Target, a DUF1330 domain-containing protein from Mycobacteriaceae: MTELPDISGALNDFPADAPVQMVNLLKFKEPDGLDSYLQYGAGVAPLLERAGAKVRYGGSMPAVLLGEEAKPWWDVILIVEYPTPAAFLEMVTSEEYAAVHVHRAAALERGELIATSNWPLTA

Starting nanobody, numbered sequentially along its chain: QVQLQESGGGLVQPGGSLRLSCAASGTIDDSNTLGWYRQAPGKERELVASIMFGWLKFYAESVEGRFTISRDNVKNTLYLQMNSLKPEDTAMYYCRDHRSNSWGQGTQVTVSS

Predicted starting complex, target first:
């Protein structure tokens, strides 16, 4: 988790009764960052299940086909859906999560966690 | 405590295929993060492939497109299908359960003409 801004405050404008999709953009430390992230994954999996979260997508080896950068700064994208912003907040503020988060912190050279909501299409 | 036992290694020619198995003594499920590692003589152990959340797979760049990790929940078994083998794939191969931090004893894969 980043140290700023307050995660709770950032989610105040999201619909309280609707799913939130958390976009993780991850760059792993060399040489062992991915191994630390796998340990985080093992530790967080039961917490995700308890929160009702679903891992919706995981991707690696990104390539820029259109854009100004030669390549993305990140190695992996993960999209995790939580049933509500409150479910996410309860999980990430728990003591159990804090115990496994150390492995996520140890894994990453750089990470961004970006909350999104469903993009409604025309009826 | 999960105990792991690898099998399926052997001697194979370049371009050949092998399928490694890793039998687990305890129950494994989608919350386990499982992986295959390898260690060549004089080198550090390196990650080859892993599976997280029961479906999310990672592969080392050197094996991408040639190796496939999979699991069979009924048999409590993790697999590594290795195709288009190269001499550089020669190593002792280990399976690991990240949840219990358990390792198997390894199975040797040797790729030579």
């Amino acid at each position: 988790m980043t140290e700023l801004p307050d995660i709770s405050g950032a989610l105040n404008d999201f619909p309280a009764d609707a799913p939130v999709q958390m976009v993780n953009l991850l760059k792993f430390k060399e040489p062992d960052g991915l191994d630390s992230y796998l340990q985080y994954g093992a530790g967080v999996a039961p917490l995700l299940e308890r929160a009702g979260a679903k891992v919706r997508y995981g991707g690696s080896m990104p390539a820029v086909l259109l854009g100004e950068e030669a390549k993305p700064w990140w190695d992996v994208i993960l999209i995790v859906e939580y049933p509500t912003p409150a479910a996410f907040l309860e999980m990430v503020t728990s003591e159990e999560y804090a115990a496994v988060h150390v492995h996520r912190a140890a894994a990453l050279e750089r990470g961004e966690l970006i909350a999104t909501s469903n993009w409604p299409l025309t009826a | 405590q999960v105990q792991l036992q690898e099998s399926g290694g052997g001697l194979v020619q370049p371009g050949g295929s092998l399928r490694l198995s890793c039998a687990a003594s305890g129950t494994i499920d989608d919350s386990n993060t499982l992986g295959w590692y390898r260690q060549a003589p004089g080198k550090e152990r390196e990650l080859v492939a892993s599976i997280m959340f029961g479906w999310l797979k990672f592969y080392a760049e050197s094996v991408e497109g040639r190796f496939t990790i999979s699991r069979d929940n009924v048999k409590n078994t993790l697999y590594l299908q290795m195709n288009s083998l190269k001499p550089e794939d020669t190593a002792m191969y280990y399976c690991r359960d990240h949840r219990s931090n358990s390792w198997g004893q390894g199975t040797q894969v040797t790729v030579s003409s």

The site combines the target's helical L34, D35, Y37, L38, Q39, G41, A42, A45 and L48 with strand residues F28, V55, S60, V76 and L78 and the loop residue M61. All structures and outcomes here are computed, not measured. Each step makes replacements in the nanobody's best version so far, the incumbent.

Problem. R99 in CDR3 only grazes target A42. What does R99→Y do?

Solution. It is predicted to be neutral, and the incumbent stays. Tyrosine rests against A42, but nanobody T33 loses its hydrogen bond to that residue's backbone, perhaps cancelling the gain.

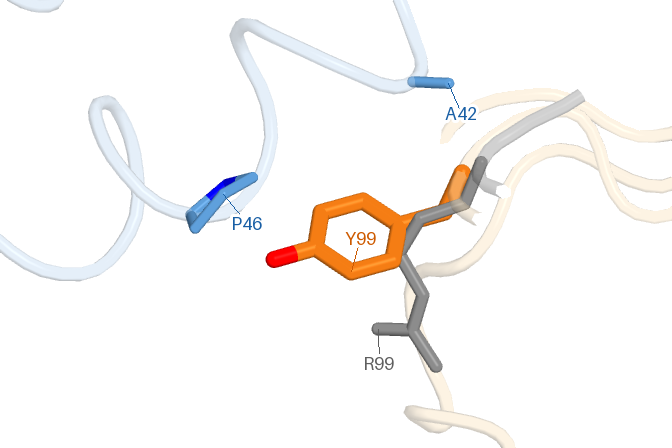
R99→Y near target A42 and P46, with the old side chain gray, the new one orange and target residues blue. In every panel, a dashed line is a polar contact in that particular model; only those that persist from model to model count as bonds in the text.

Problem. F53 in CDR2 lies against target V44, A45, L48 and V55. How does F53→L fare?

Solution. It underperforms in silico and is dropped. Leucine keeps A45, L48 and V55 but misses V44, so in this setting it probably covers the nonpolar patch less fully.

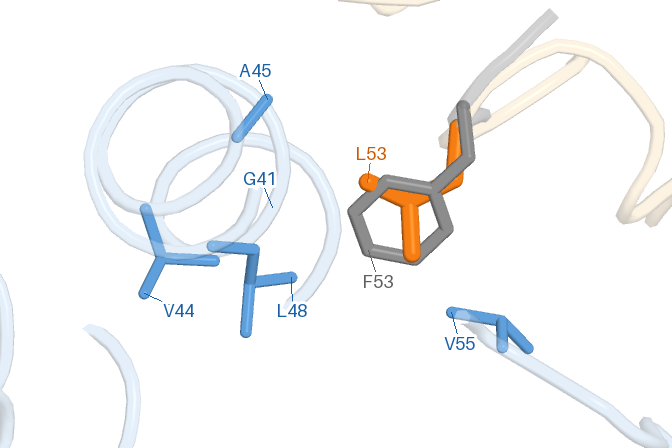
F53→L with target V44, A45, L48 and V55.

Problem. What happens when F53→Q puts an amide against that same patch?

Solution. The replacement is predicted to be severely damaging, and the complex cannot be modelled reliably. These hydrocarbon side chains offer an amide no hydrogen bonds, which may explain why glutamine does much worse than leucine.

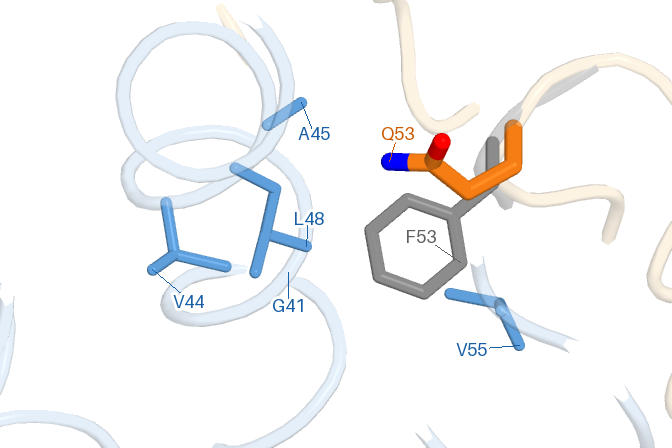
F53→Q with target V44, A45, L48 and V55.

Problem. H98 in CDR3 touches target L38. What is the effect of H98→R?

Solution. It is expected to hurt badly, leaving the nanobody's placement uncertain. Although the target's acidic D35 is nearby, a long, charged side chain seems ill suited to covering leucine.

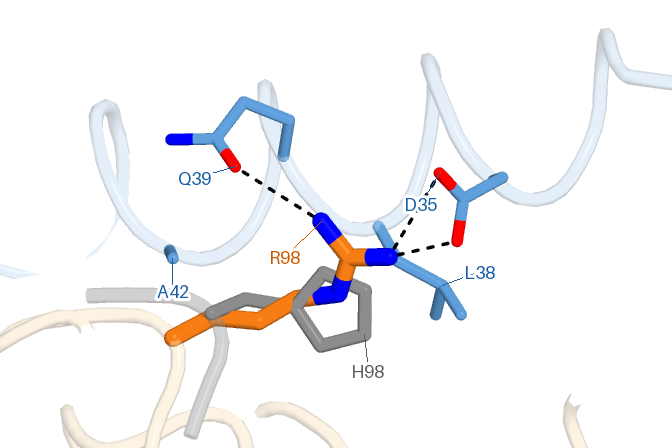
H98→R with target D35, L38, Q39 and A42.

Problem. In CDR2, S50 touches target L38, F53 covers the nonpolar patch, and F58 meets target L38 and V76. In CDR3, R96 forms a salt bridge with target D35. What follows from S50→T/F53→R/F58→M/R96→P?

Solution. The set is predicted to be strongly deleterious, with no dependable binding mode. A charge on the patch and the removal of the salt bridge are both plausible causes, but neither is isolated.

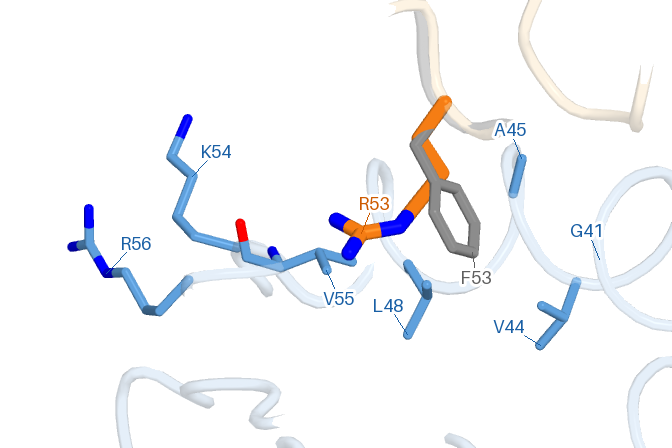
F53→R, laid onto the earlier design's pose, with target V44, A45, L48 and V55.

Problem. S50 sits against target L38, and M52 in CDR2 against target Y37, L38 and G41. How does S50→I/M52→Y compare with the incumbent?

Solution. It underperforms by a wide margin in silico, and no convincing complex emerges. Both side chains grow bulkier, so they may crowd the helix.

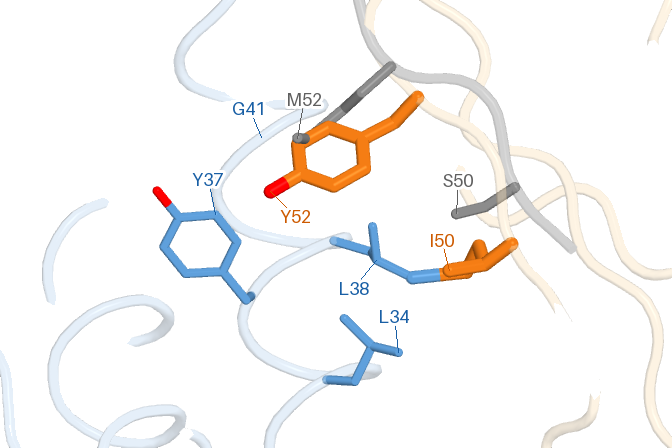
S50→I/M52→Y with target L34, Y37, L38 and G41.

Problem. S50 and F58 share target L38, and F58 also reaches target V76. What about S50→M/F58→Y?

Solution. A large loss is predicted, and the docking becomes uncertain. Methionine may be too long, or the tyrosine hydroxyl may suit these nonpolar neighbours poorly.

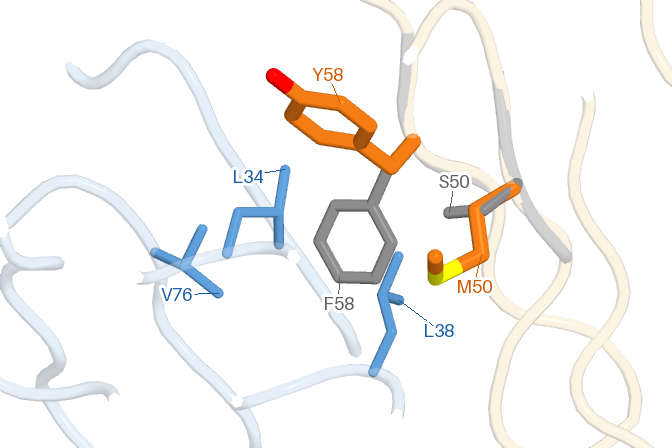
S50→M/F58→Y, laid onto the earlier design's pose, with target L34, L38 and V76.

Problem. S31 in CDR1 brushes target A42, A45 and P46. In CDR2, F53 covers its patch, W55 meets target V55 and Y57, and L56 meets target G58 and L78. What does S31→K/F53→H/W55→M/L56→S do?

Solution. It is predicted to be highly damaging and yields no trustworthy pose. CDR2 gives up much of its hydrophobic surface, a likely cause that cannot be pinned on one replacement.

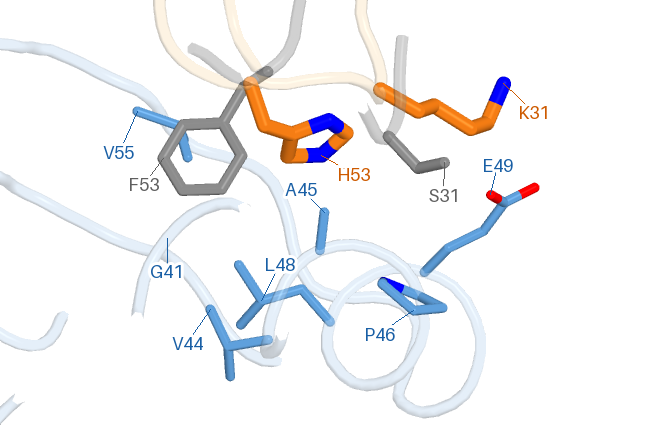
S31→K/F53→H with target V44, A45, P46, L48 and V55.

Problem. T33 in CDR1 touches target L38 and A42 and hydrogen-bonds to the A42 backbone. S31 skims the helix, S50 meets target L38, and R96 pairs with target D35. How does S31→R/T33→D/S50→Y/R96→L fare?

Solution. The combination is expected to hurt greatly, and the interface cannot be placed with confidence. Any of the new charges, the bulk at 50 or the missing salt bridge could be responsible.

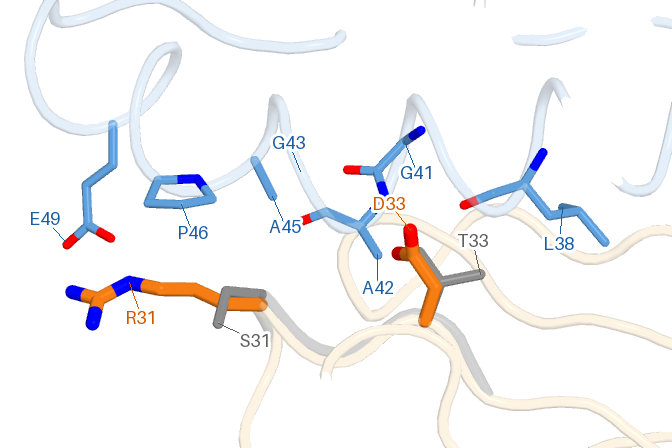
S31→R/T33→D, laid onto the earlier design's pose, with target L38, A42, A45 and P46.

Problem. M52 contacts target Y37, L38 and G41. What does M52→W do alone?

Solution. It is predicted to be very deleterious, with no reliable arrangement of the two chains. Flexible methionine can probably settle against the helix where a rigid ring cannot, which also fits the earlier result with tyrosine.

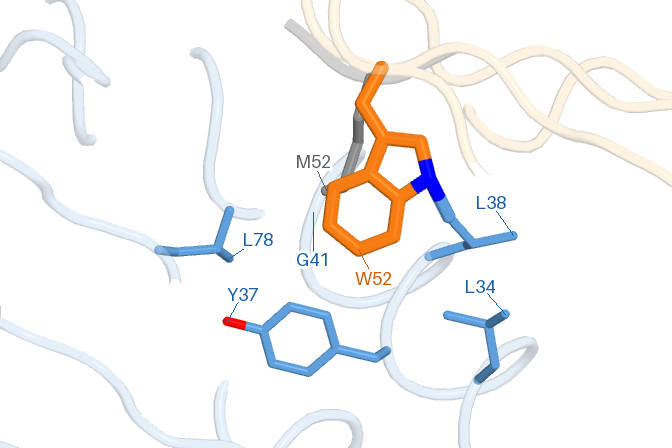
M52→W with target Y37, L38, G41 and L78.

Problem. R96 pairs with target D35, while R99 hardly reaches target A42. What comes of R96→N/R99→V?

Solution. This pair falls far behind in silico, and its binding mode is unresolved. Since position 99 accepts tyrosine, the lost salt bridge is the likelier cause, though valine is not tested alone.

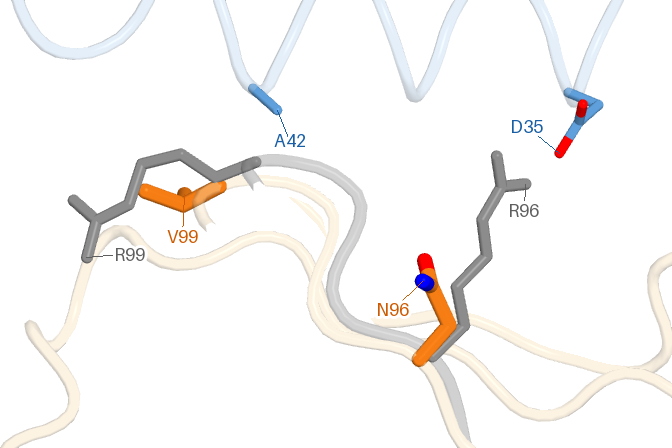
R96→N/R99→V with target D35 and A42.

Problem. S50 and H98 both touch target L38. What is the effect of S50→G/H98→F?

Solution. It is predicted to be advantageous and becomes the incumbent. G50 barely reaches L38, while F98 lies against L38 and Q39. Nanobody Y37 now nestles against target D35, F58 meets target Y37, and R96 gains a hydrogen bond to target Q39. Glycine may let the helix settle closer while phenylalanine covers it, but the credit belongs to the pair.

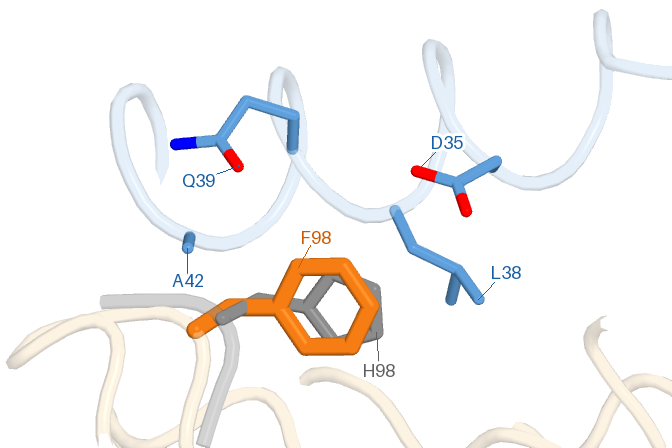
H98→F with target D35, L38, Q39 and A42.

Problem. W55 now touches target V55, Y57 and G58. How does W55→Y compare?

Solution. It is predicted to be tolerated, without displacing the incumbent. Tyrosine retains target V55 and hydrogen-bonds to its backbone, but lets go of Y57 and G58. Nanobody E61 also comes near the like-charged target E30, so gains and losses may balance.

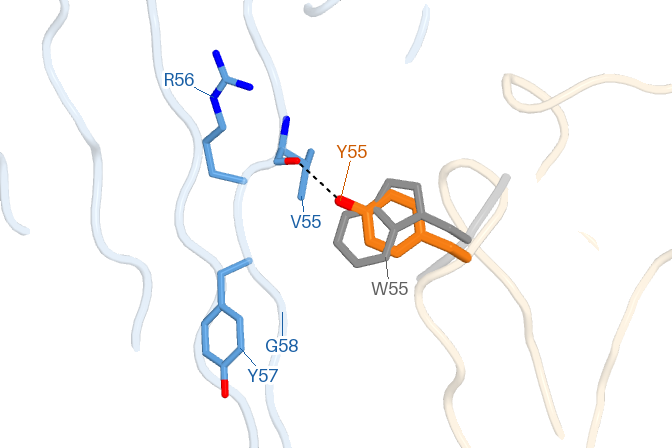
W55→Y with target V55, R56, Y57 and G58.

Problem. G50 grazes target L38, and F98 covers target L38 and Q39. What does G50→N/F98→R do?

Solution. It is expected to hurt severely, and no credible pose remains. Arginine at 98 is already unfavorable alone, so it may suffice to explain this, leaving asparagine's share unknown.

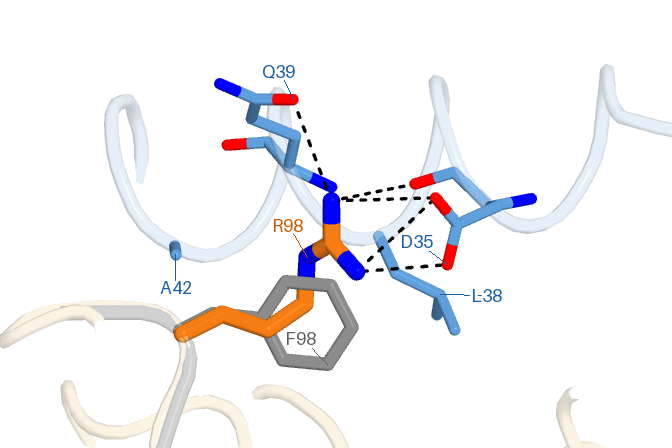
F98→R with target D35, L38, Q39 and A42.

Problem. What if F98→I exchanges the ring on target L38 and Q39 for a branched side chain?

Solution. The predicted effect is neutral, so F98 stays. Isoleucine keeps both contacts and adds target A42, and F53 reaches target G41, while R96 loses its hydrogen bond to Q39. Nonpolar character seems to matter more here than aromaticity.

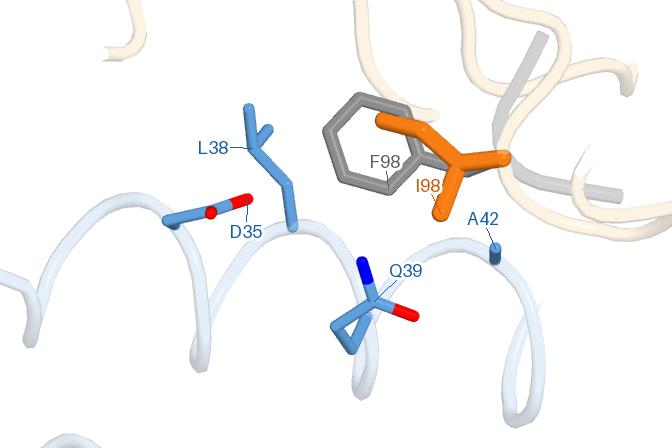
F98→I with target L38, Q39 and A42.

Problem. F53 now meets target A45, L48 and V55, and W55 meets target V55, Y57 and G58. R99 skims target A42, and N101 in CDR3 has no lasting contact. How does F53→L/W55→Y/R99→N/N101→D fare?

Solution. It outperforms the incumbent in silico and takes its place. L53 keeps A45 and L48, N99 rests against A42, and neither Y55 nor D101 touches the target steadily. These contacts do not explain the gain. F53→L underperforms alone in the starting design, so its cost may depend on context or be outweighed here.

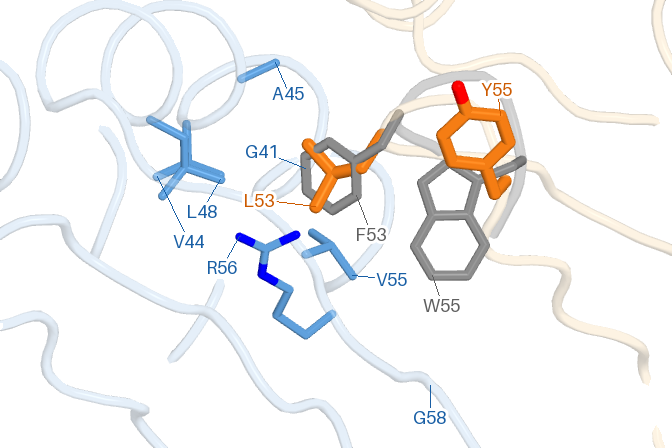
F53→L/W55→Y with target A45, L48, V55 and G58.

Problem. K57 in CDR2 makes no persistent contact with the target. What does K57→P do?

Solution. It is predicted to be beneficial and is carried forward. Proline also stays clear of the target, but F58 gains target L78, framework E64 hydrogen-bonds to target S60, and N99 hydrogen-bonds to the backbone of target A42. Proline restricts the backbone and may hold CDR2 in a favorable shape.

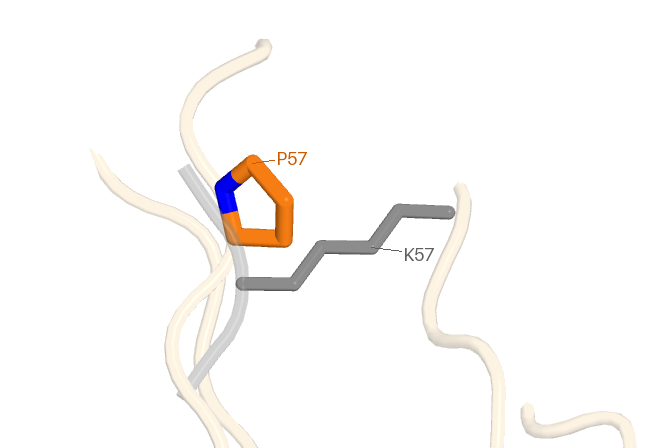
K57→P, with no target residue close enough to be drawn.

The best design carries S50→G/F53→L/W55→Y/K57→P/H98→F/R99→N/N101→D. It far outperforms the start in silico, and its interface is modelled with confidence.

Final nanobody: QVQLQESGGGLVQPGGSLRLSCAASGTIDDSNTLGWYRQAPGKERELVAGIMLGYLPFYAESVEGRFTISRDNVKNTLYLQMNSLKPEDTAMYYCRDFNSDSWGQGTQVTVSS

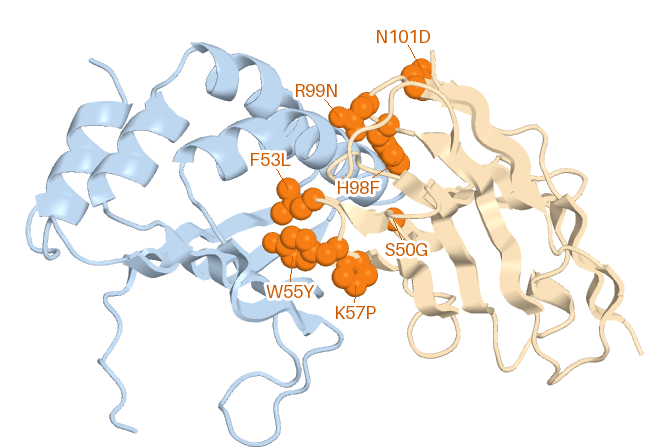
The final complex, with the target pale blue, the nanobody pale orange and side chains that differ from the start as orange spheres.

Against this target, the predictions favor nonpolar cover for the helix around L38. On the nanobody, that means phenylalanine or isoleucine at 98, methionine at 52 and very little bulk at 50, with framework L47 against target L34 and L38. Position 53 needs a hydrophobic residue for target A45 and L48: phenylalanine, or leucine in the final context. Tryptophan or tyrosine serves at 55, while L56 and F58 extend the cover to the target's strands, including L78, with proline favored between them.

Polar contacts complete the modelled interface: nanobody R96 and Y37 with target D35, T33 and N99 with the backbone of target A42, and E64 with target S60. The predictions argue against arginine at 98, polar or charged residues at 53 and large rings at 52. Enlarging position 50 or replacing R96 also looks unfavorable, though both are tested only alongside other replacements.